User: What surface does this minibinder cover on its target, a DUF4178 domain-containing protein?

Target: MLKLKKTVMELKPRIGIDNIKFGMTKSEVIEILGSPDKISNENYGLENETEEIIEWNKPKLRLTFEKSENYRLTYIRVQNQSLTYNGKKIMNQTAEFLKSDIFADISNKWEVENYDFCDVHFDEENWLSINIEFGVANEFEFGTTFKNDNEYDWPN

Starting binder: MAKIRASNEEGLRTITLPEDEPIREAEISQTKSGQFRLTIAFESGRVVSRPLTKELALYLLPEEEREKVLSGKSENSDGEISDSLRYRLKVEES

Here is the predicted structure of the unmutated complex.
Amino acid sequence: MLKLKKTVMELKPRIGIDNIKFGMTKSEVIEILGSPDKISNENYGLENETEEIIEWNKPKLRLTFEKSENYRLTYIRVQNQSLTYNGKKIMNQTAEFLKSDIFADISNKWEVENYDFCDVHFDEENWLSINIEFGVANEFEFGTTFKNDNEYDWPN
Amino acid sequence: MAKIRASNEEGLRTITLPEDEPIREAEISQTKSGQFRLTIAFESGRVVSRPLTKELALYLLPEEEREKVLSGKSENSDGEISDSLRYRLKVEES
Repeated sequence: MLKLKKTVMELKPRIGIDNIKFGMTKSEVIEILGSPDKISNENYGLENETEEIIEWNKPKLRLTFEKSENYRLTYIRVQNQSLTYNGKKIMNQTAEFLKSDIFADISNKWEVENYDFCDVHFDEENWLSINIEFGVANEFEFGTTFKNDNEYDWPN
Repeated sequence: MAKIRASNEEGLRTITLPEDEPIREAEISQTKSGQFRLTIAFESGRVVSRPLTKELALYLLPEEEREKVLSGKSENSDGEISDSLRYRLKVEES
């Protein structure tokens, strides 16, 4: 597999990041990104409710694979400084710029949660979170959306 | 490395995390559409979240909160939940 080196990384709400899509297996993602730097597990009470979290340090990606979904990709946390949406840089931007100029085409309903050192701006429609620290975005999180109460709405 | 855990008030259901980072708070919340999420705020200031299926959310909630979810939601004319759940998990030290 030829691994392409990119200077930018494209966030695709409801779909994935670059050529990585929600629903991909661990082996498919590793084939694209190469060897991971860290693998860990989280468990939510039931044996089947285990998440495997895989991290790549260079792109600053943290990907979640749910055991209950046959270890398919369900959630992405990204801190890559070259992150874009529709070709526009989104890191180090204000929440207002992101909401009004960047994400306005897919969302106008944001919920804000205030914490001691950051604010989280959440868009349920795309399951997208913007982490604002010191007035600017330093991390994005997003996942699959729900088809119903218990099933994800996987992209094609 | 010691894993940081959180539990419901009954102490019967626990969450095991891969990091040793101390947790300040962990909360199960219901969105306006009636979906669920888990949010974890760490002592470092870091905040993370994830979606929860209804089945997992109900499993993690204590009985009283499960009954509220199962029995008593009002939808307004827009189909949104008017009295959404917020439940603070008990943070465990380990």

Expert: It covers a stretch of beta strands and adjoining loops, where target aromatics such as Tyr44, Tyr75, Phe122 and Trp127 lie among many acidic side chains. Every structure and binding effect here comes from computational prediction, not measurement.

User: Give me a call on Ser49Thr: keep, cut, or indifferent?

Expert: Cut; predicted binding worsens. In binder strand 5, serine hydrogen-bonds to target Tyr75 and Glu141. Threonine reaches target Phe122 but retains only a backbone bond to Tyr75, suggesting its extra methyl disturbs a close polar fit.

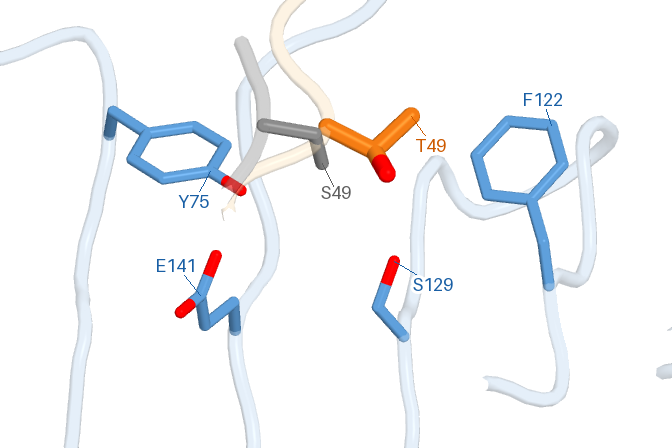
Ser49Thr, old side chain gray and new orange, with target Tyr75, Phe122 and Glu141 in blue. Only one of the repeated predictions is pictured each time, with dashes for its possible hydrogen bonds; the text counts only contacts that most of the models share.

User: If the running best acquires Phe36Met, which way does binding move?

Expert: Sharply downward, the prediction says. This strand 4 phenylalanine only grazes target Trp127, yet the mutant cannot be placed reliably. The ring may support the binder's own fold.

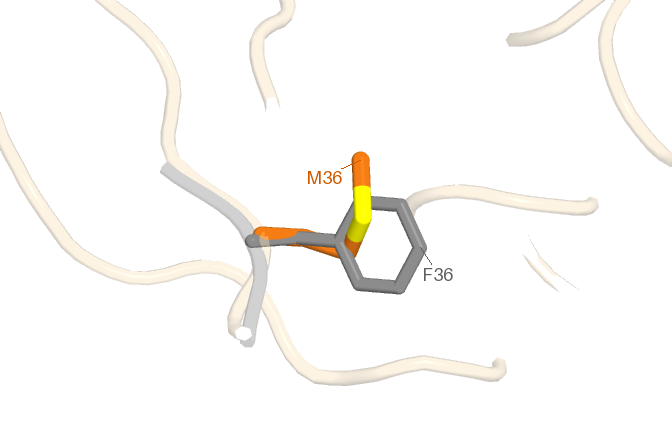
Phe36Met, with no target residue near enough to draw.

User: Does Arg37Tyr make the binder stickier?

Expert: No, it is predicted to be far less sticky. Arginine in strand 4 lies against target Phe122 and Trp127, and tyrosine leaves no trustworthy complex. A flexible cation may suit those rings better.

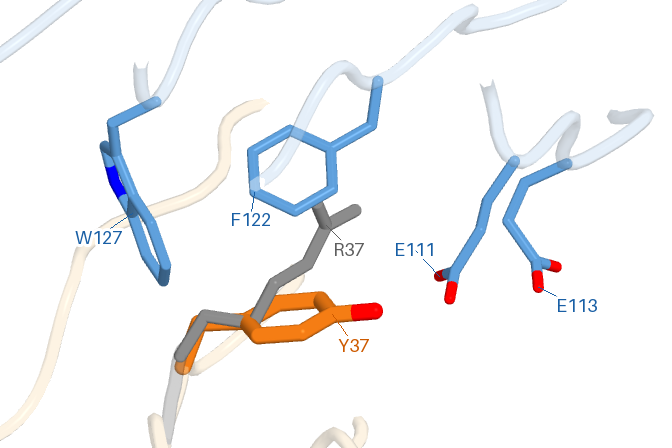
Arg37Tyr beside target Glu111, Glu113, Phe122 and Trp127.

User: Does Glu55Asp hurt binding?

Expert: No, it is predicted to help, and this mutant becomes the running best. In helix 1, glutamate touches target Asn150 and bonds to it through the backbone. Aspartate preserves that and adds a side-chain hydrogen bond, probably because its shorter reach positions the carboxylate better.

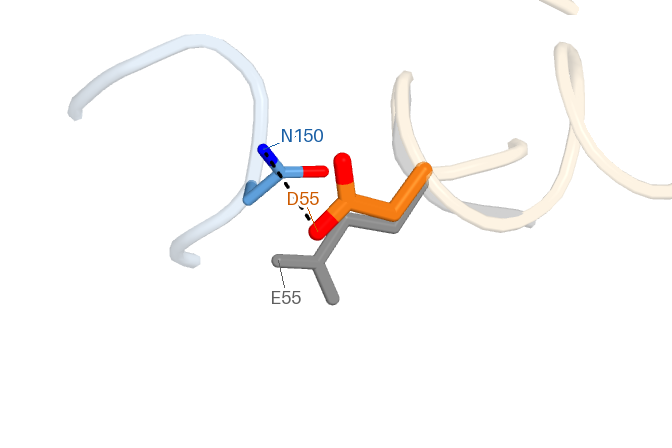
Glu55Asp beside target Asn150.

User: Keep, cut, or indifferent on Arg50Phe + Lys54Arg?

Expert: Cut; computed binding worsens greatly. Binder Arg50, in strand 5, rests on target Tyr44 and forms salt bridges with Glu51 and Glu66. Phenylalanine trades these for packing against target Glu42 and Tyr75. In helix 1, Arg54 preserves lysine's links to target Asp149 and Asn150, so position 50 is the likelier cause, though not isolated.

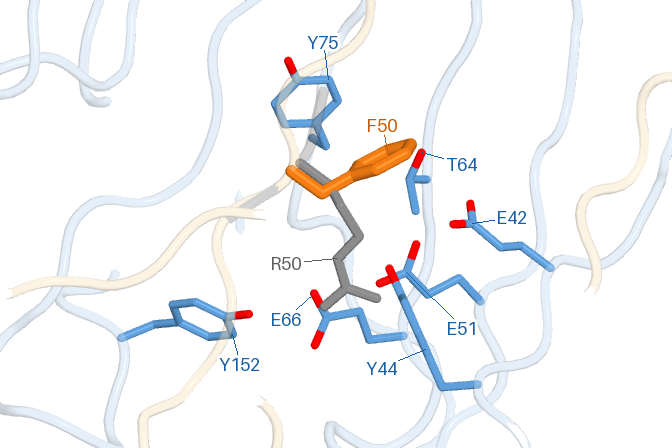
Arg50Phe among target Glu42, Tyr44, Glu51, Glu66 and Tyr75.

User: Where would Thr31Met + Arg37Tyr move binding?

Expert: Far downward, as modelled, with no dependable placement. Methionine lacks the hydroxyl with which Thr31, in binder strand 3, can bond to target Glu124. However, Arg37Tyr alone already unsettles the complex, so methionine's share is unclear.

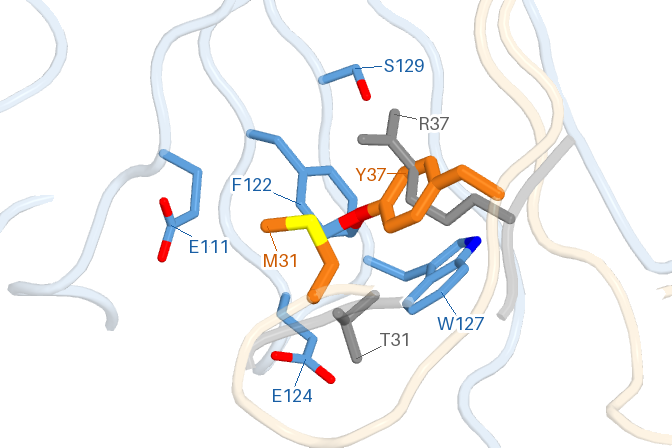
Thr31Met + Arg37Tyr near target Phe122, Glu124 and Trp127.

User: Is the binder stickier with Leu17Met?

Expert: No, about equally sticky in the prediction, so leucine stays. Either side chain in strand 2 leans on target Glu42, consistent with their similar size and nonpolar character.

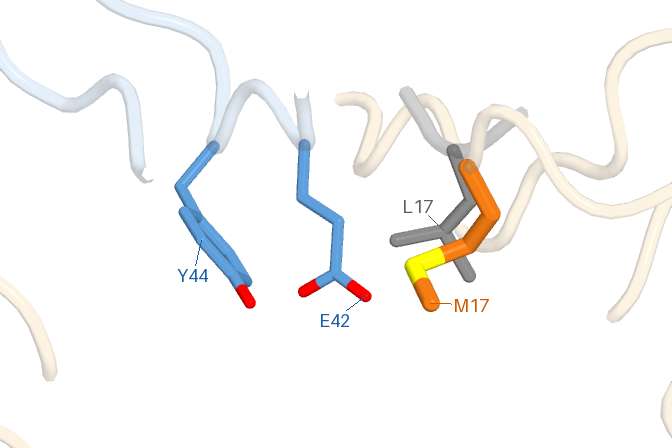
Leu17Met beside target Glu42 and Tyr44.

User: Does Gln35Val + Arg50His hurt binding?

Expert: Yes, predicted binding suffers badly. Valine in strand 4 maintains glutamine's packing against target Trp127 and Phe146. Histidine touches target Tyr75 but gives up Tyr44, Glu51 and Glu66. Shorter and mostly neutral, it probably cannot replace arginine between those acids, although valine may also contribute.

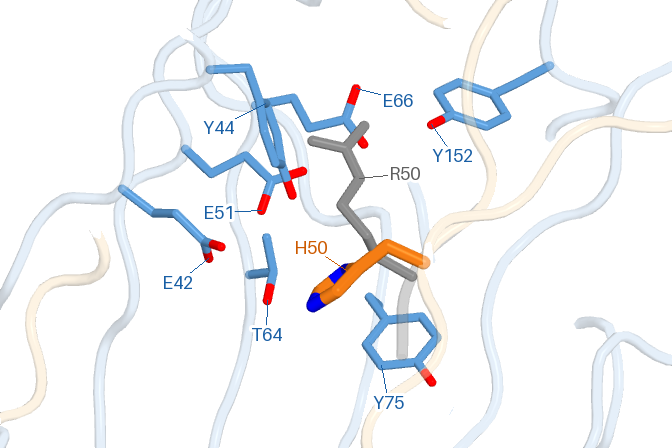
Arg50His among target Tyr44, Glu51, Glu66 and Tyr75.

User: What is your call on Arg50Val + Lys54Tyr?

Expert: Cut; modelled binding falls steeply, and no credible arrangement emerges. The mutations remove the positive charges that pair with target Glu51, Glu66 and Asp149, a plausible cause that cannot be divided between them.

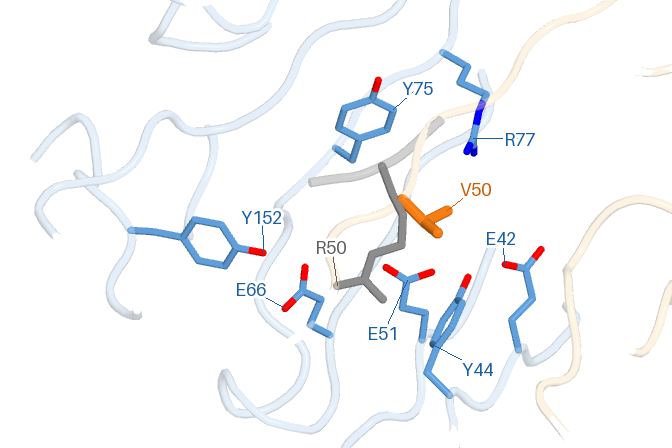
Arg50Val overlaid on the earlier design's pose, near target Tyr44, Glu51 and Glu66.

User: Suppose the running best acquires Leu56Ile. Which way does binding go?

Expert: Downward, by prediction. Both helix 1 side chains touch target Tyr44 and Glu49, but with isoleucine, binder Leu38 and Arg50 lose their packing against that tyrosine. Branching nearer the backbone may disrupt the cluster.

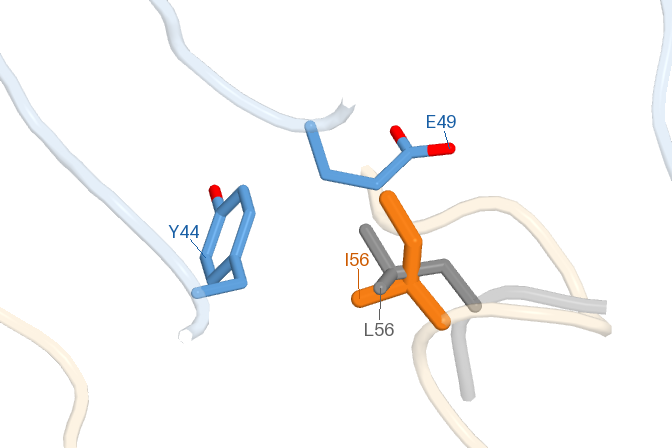
Leu56Ile beside target Tyr44 and Glu49.

User: Does Gln35Lys + Arg37Trp make it stickier?

Expert: No, it is computed to be less sticky. Lysine retains glutamine's aromatic neighbours and adds a salt bridge to target Asp149, while tryptophan, like arginine, meets target Phe122 and Trp127. Binder Ser33 and Ser49 lose some hydrogen bonding, to target Glu124 and Tyr75 respectively, perhaps because the bulky ring shifts the fit.

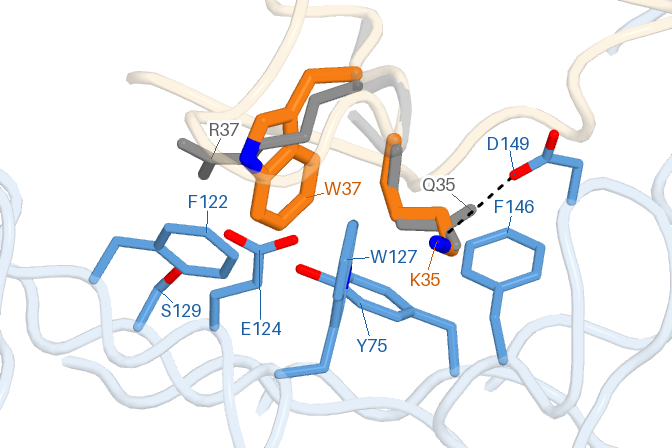
Gln35Lys + Arg37Trp near target Phe122, Trp127, Phe146 and Asp149.

User: Is Thr31Tyr + Leu56Val harmful to binding?

Expert: Yes, it is expected to hurt. Tyrosine exchanges threonine's hydrogen bond to target Glu124 for one to Glu113 and reaches Trp127. Valine still touches target Tyr44 and Glu49, but binder Leu38 loses its Tyr44 contact. That echoes isoleucine, without proving valine responsible.

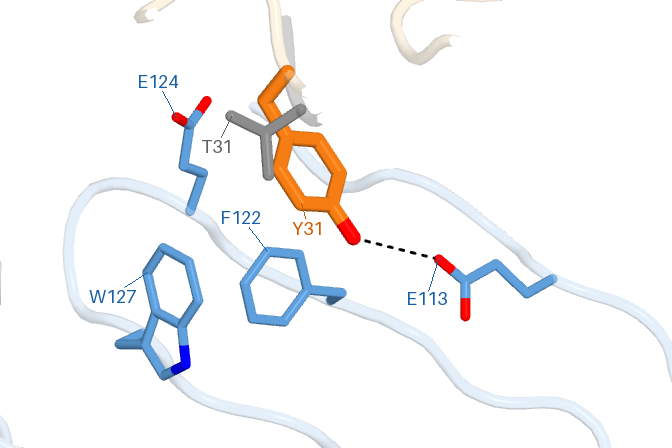
Thr31Tyr among target Glu113, Phe122, Glu124 and Trp127.

User: Pro51Val + Leu52Val: keep, cut, or indifferent?

Expert: Cut; predicted binding is much worse, and the binder's position becomes uncertain. Its strand 5 proline nestles against target Tyr75, Trp127 and Phe146, while the following loop leucine only brushes Phe146. Either lost proline packing or a disturbed fold could be responsible.

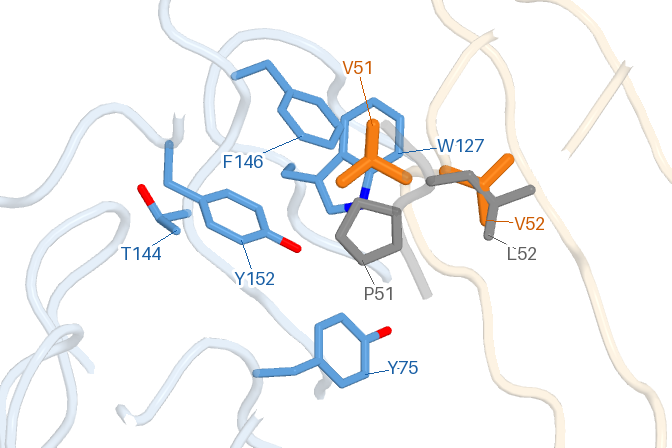
Pro51Val + Leu52Val near target Tyr75, Trp127 and Phe146.

User: Which direction would Asp55Val take binding?

Expert: A long way down, as computed. Valine retains the backbone bond to target Asn150 but loses aspartate's side-chain bond and packing. With glutamate falling between them, the trend suggests that engaging this asparagine matters.

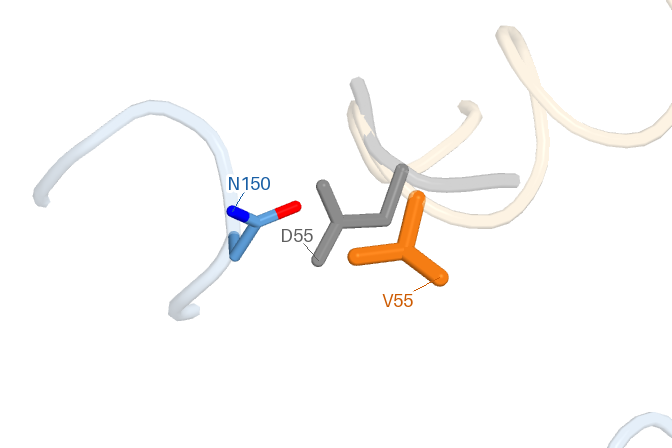
Asp55Val beside target Asn150.

User: Would Arg46Glu make the binder stickier?

Expert: No, predicted stickiness is about equal, so arginine stays. In strand 5 it sits near the similarly charged target Arg62. Glutamate gains a salt bridge with target Arg77 but approaches Glu139, so attraction and repulsion may cancel.

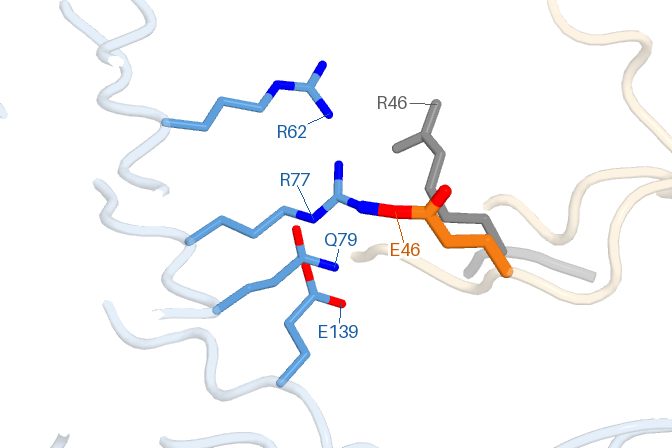
Arg46Glu among target Arg62, Arg77 and Glu139.

User: Does Pro18Ser + Gln35Arg hurt binding?

Expert: No, it improves predicted binding, and both mutations join the running best. Where the loop proline touches target Asn41, serine hydrogen-bonds to target Glu42 and Arg62. Arginine preserves glutamine's packing on target Trp127 and Phe146, reaches Asn148 and forms a salt bridge with Asp149. Binder Glu19 also pairs with target Arg62 and Arg77, despite nearing Glu42. The added polar contacts plausibly help, but neither mutation earns the credit alone.

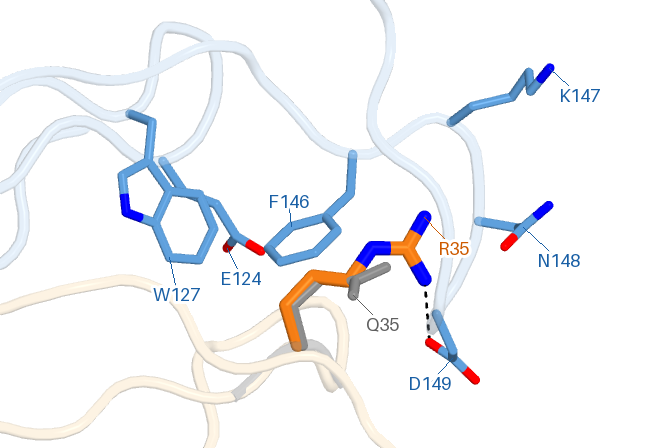
Gln35Arg near target Trp127, Phe146, Asn148 and Asp149.

User: Which design comes out best overall?

Expert: The one carrying Pro18Ser + Gln35Arg + Glu55Asp, which has a confidently modelled interface and is predicted to bind far better than the start.

Final binder: MAKIRASNEEGLRTITLSEDEPIREAEISQTKSGRFRLTIAFESGRVVSRPLTKDLALYLLPEEEREKVLSGKSENSDGEISDSLRYRLKVEES

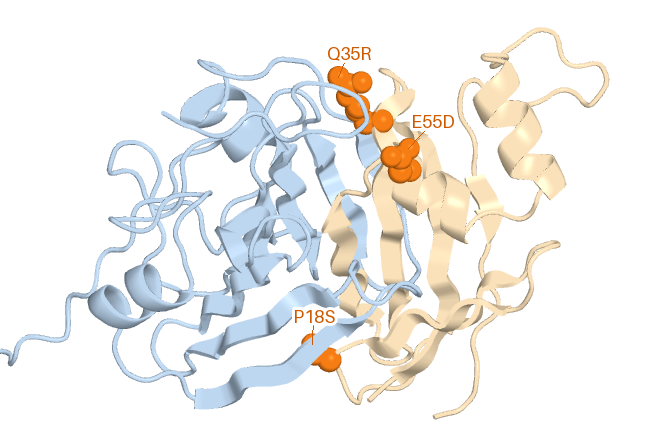
The whole final complex, target pale blue and binder pale orange, with the Pro18Ser + Gln35Arg + Glu55Asp side chains as orange spheres.

User: What does this target want from a binder?

Expert: Single mutations give the clearest guidance. The predictions favor a short acid at binder position 55 for target Asn150, a small hydroxyl at 49 for target Tyr75 and Glu141, arginine at 37 against target Phe122 and Trp127, and leucine at 56 beside target Tyr44. They also favor retaining binder Phe36, possibly for the fold.

Paired mutations point, less directly, to arginine at binder position 50 for target Glu51 and Glu66, and proline at 51 against the aromatic patch. They support binder Ser18 together with Arg35, reaching target Glu42, Arg62 and Asp149. Binder positions 17 and 46 tolerate the replacements tried.

The predictions discourage beta-branched side chains at binder positions 49, 55 and 56, aromatic rings at 37, and loss of the positive charge at 50.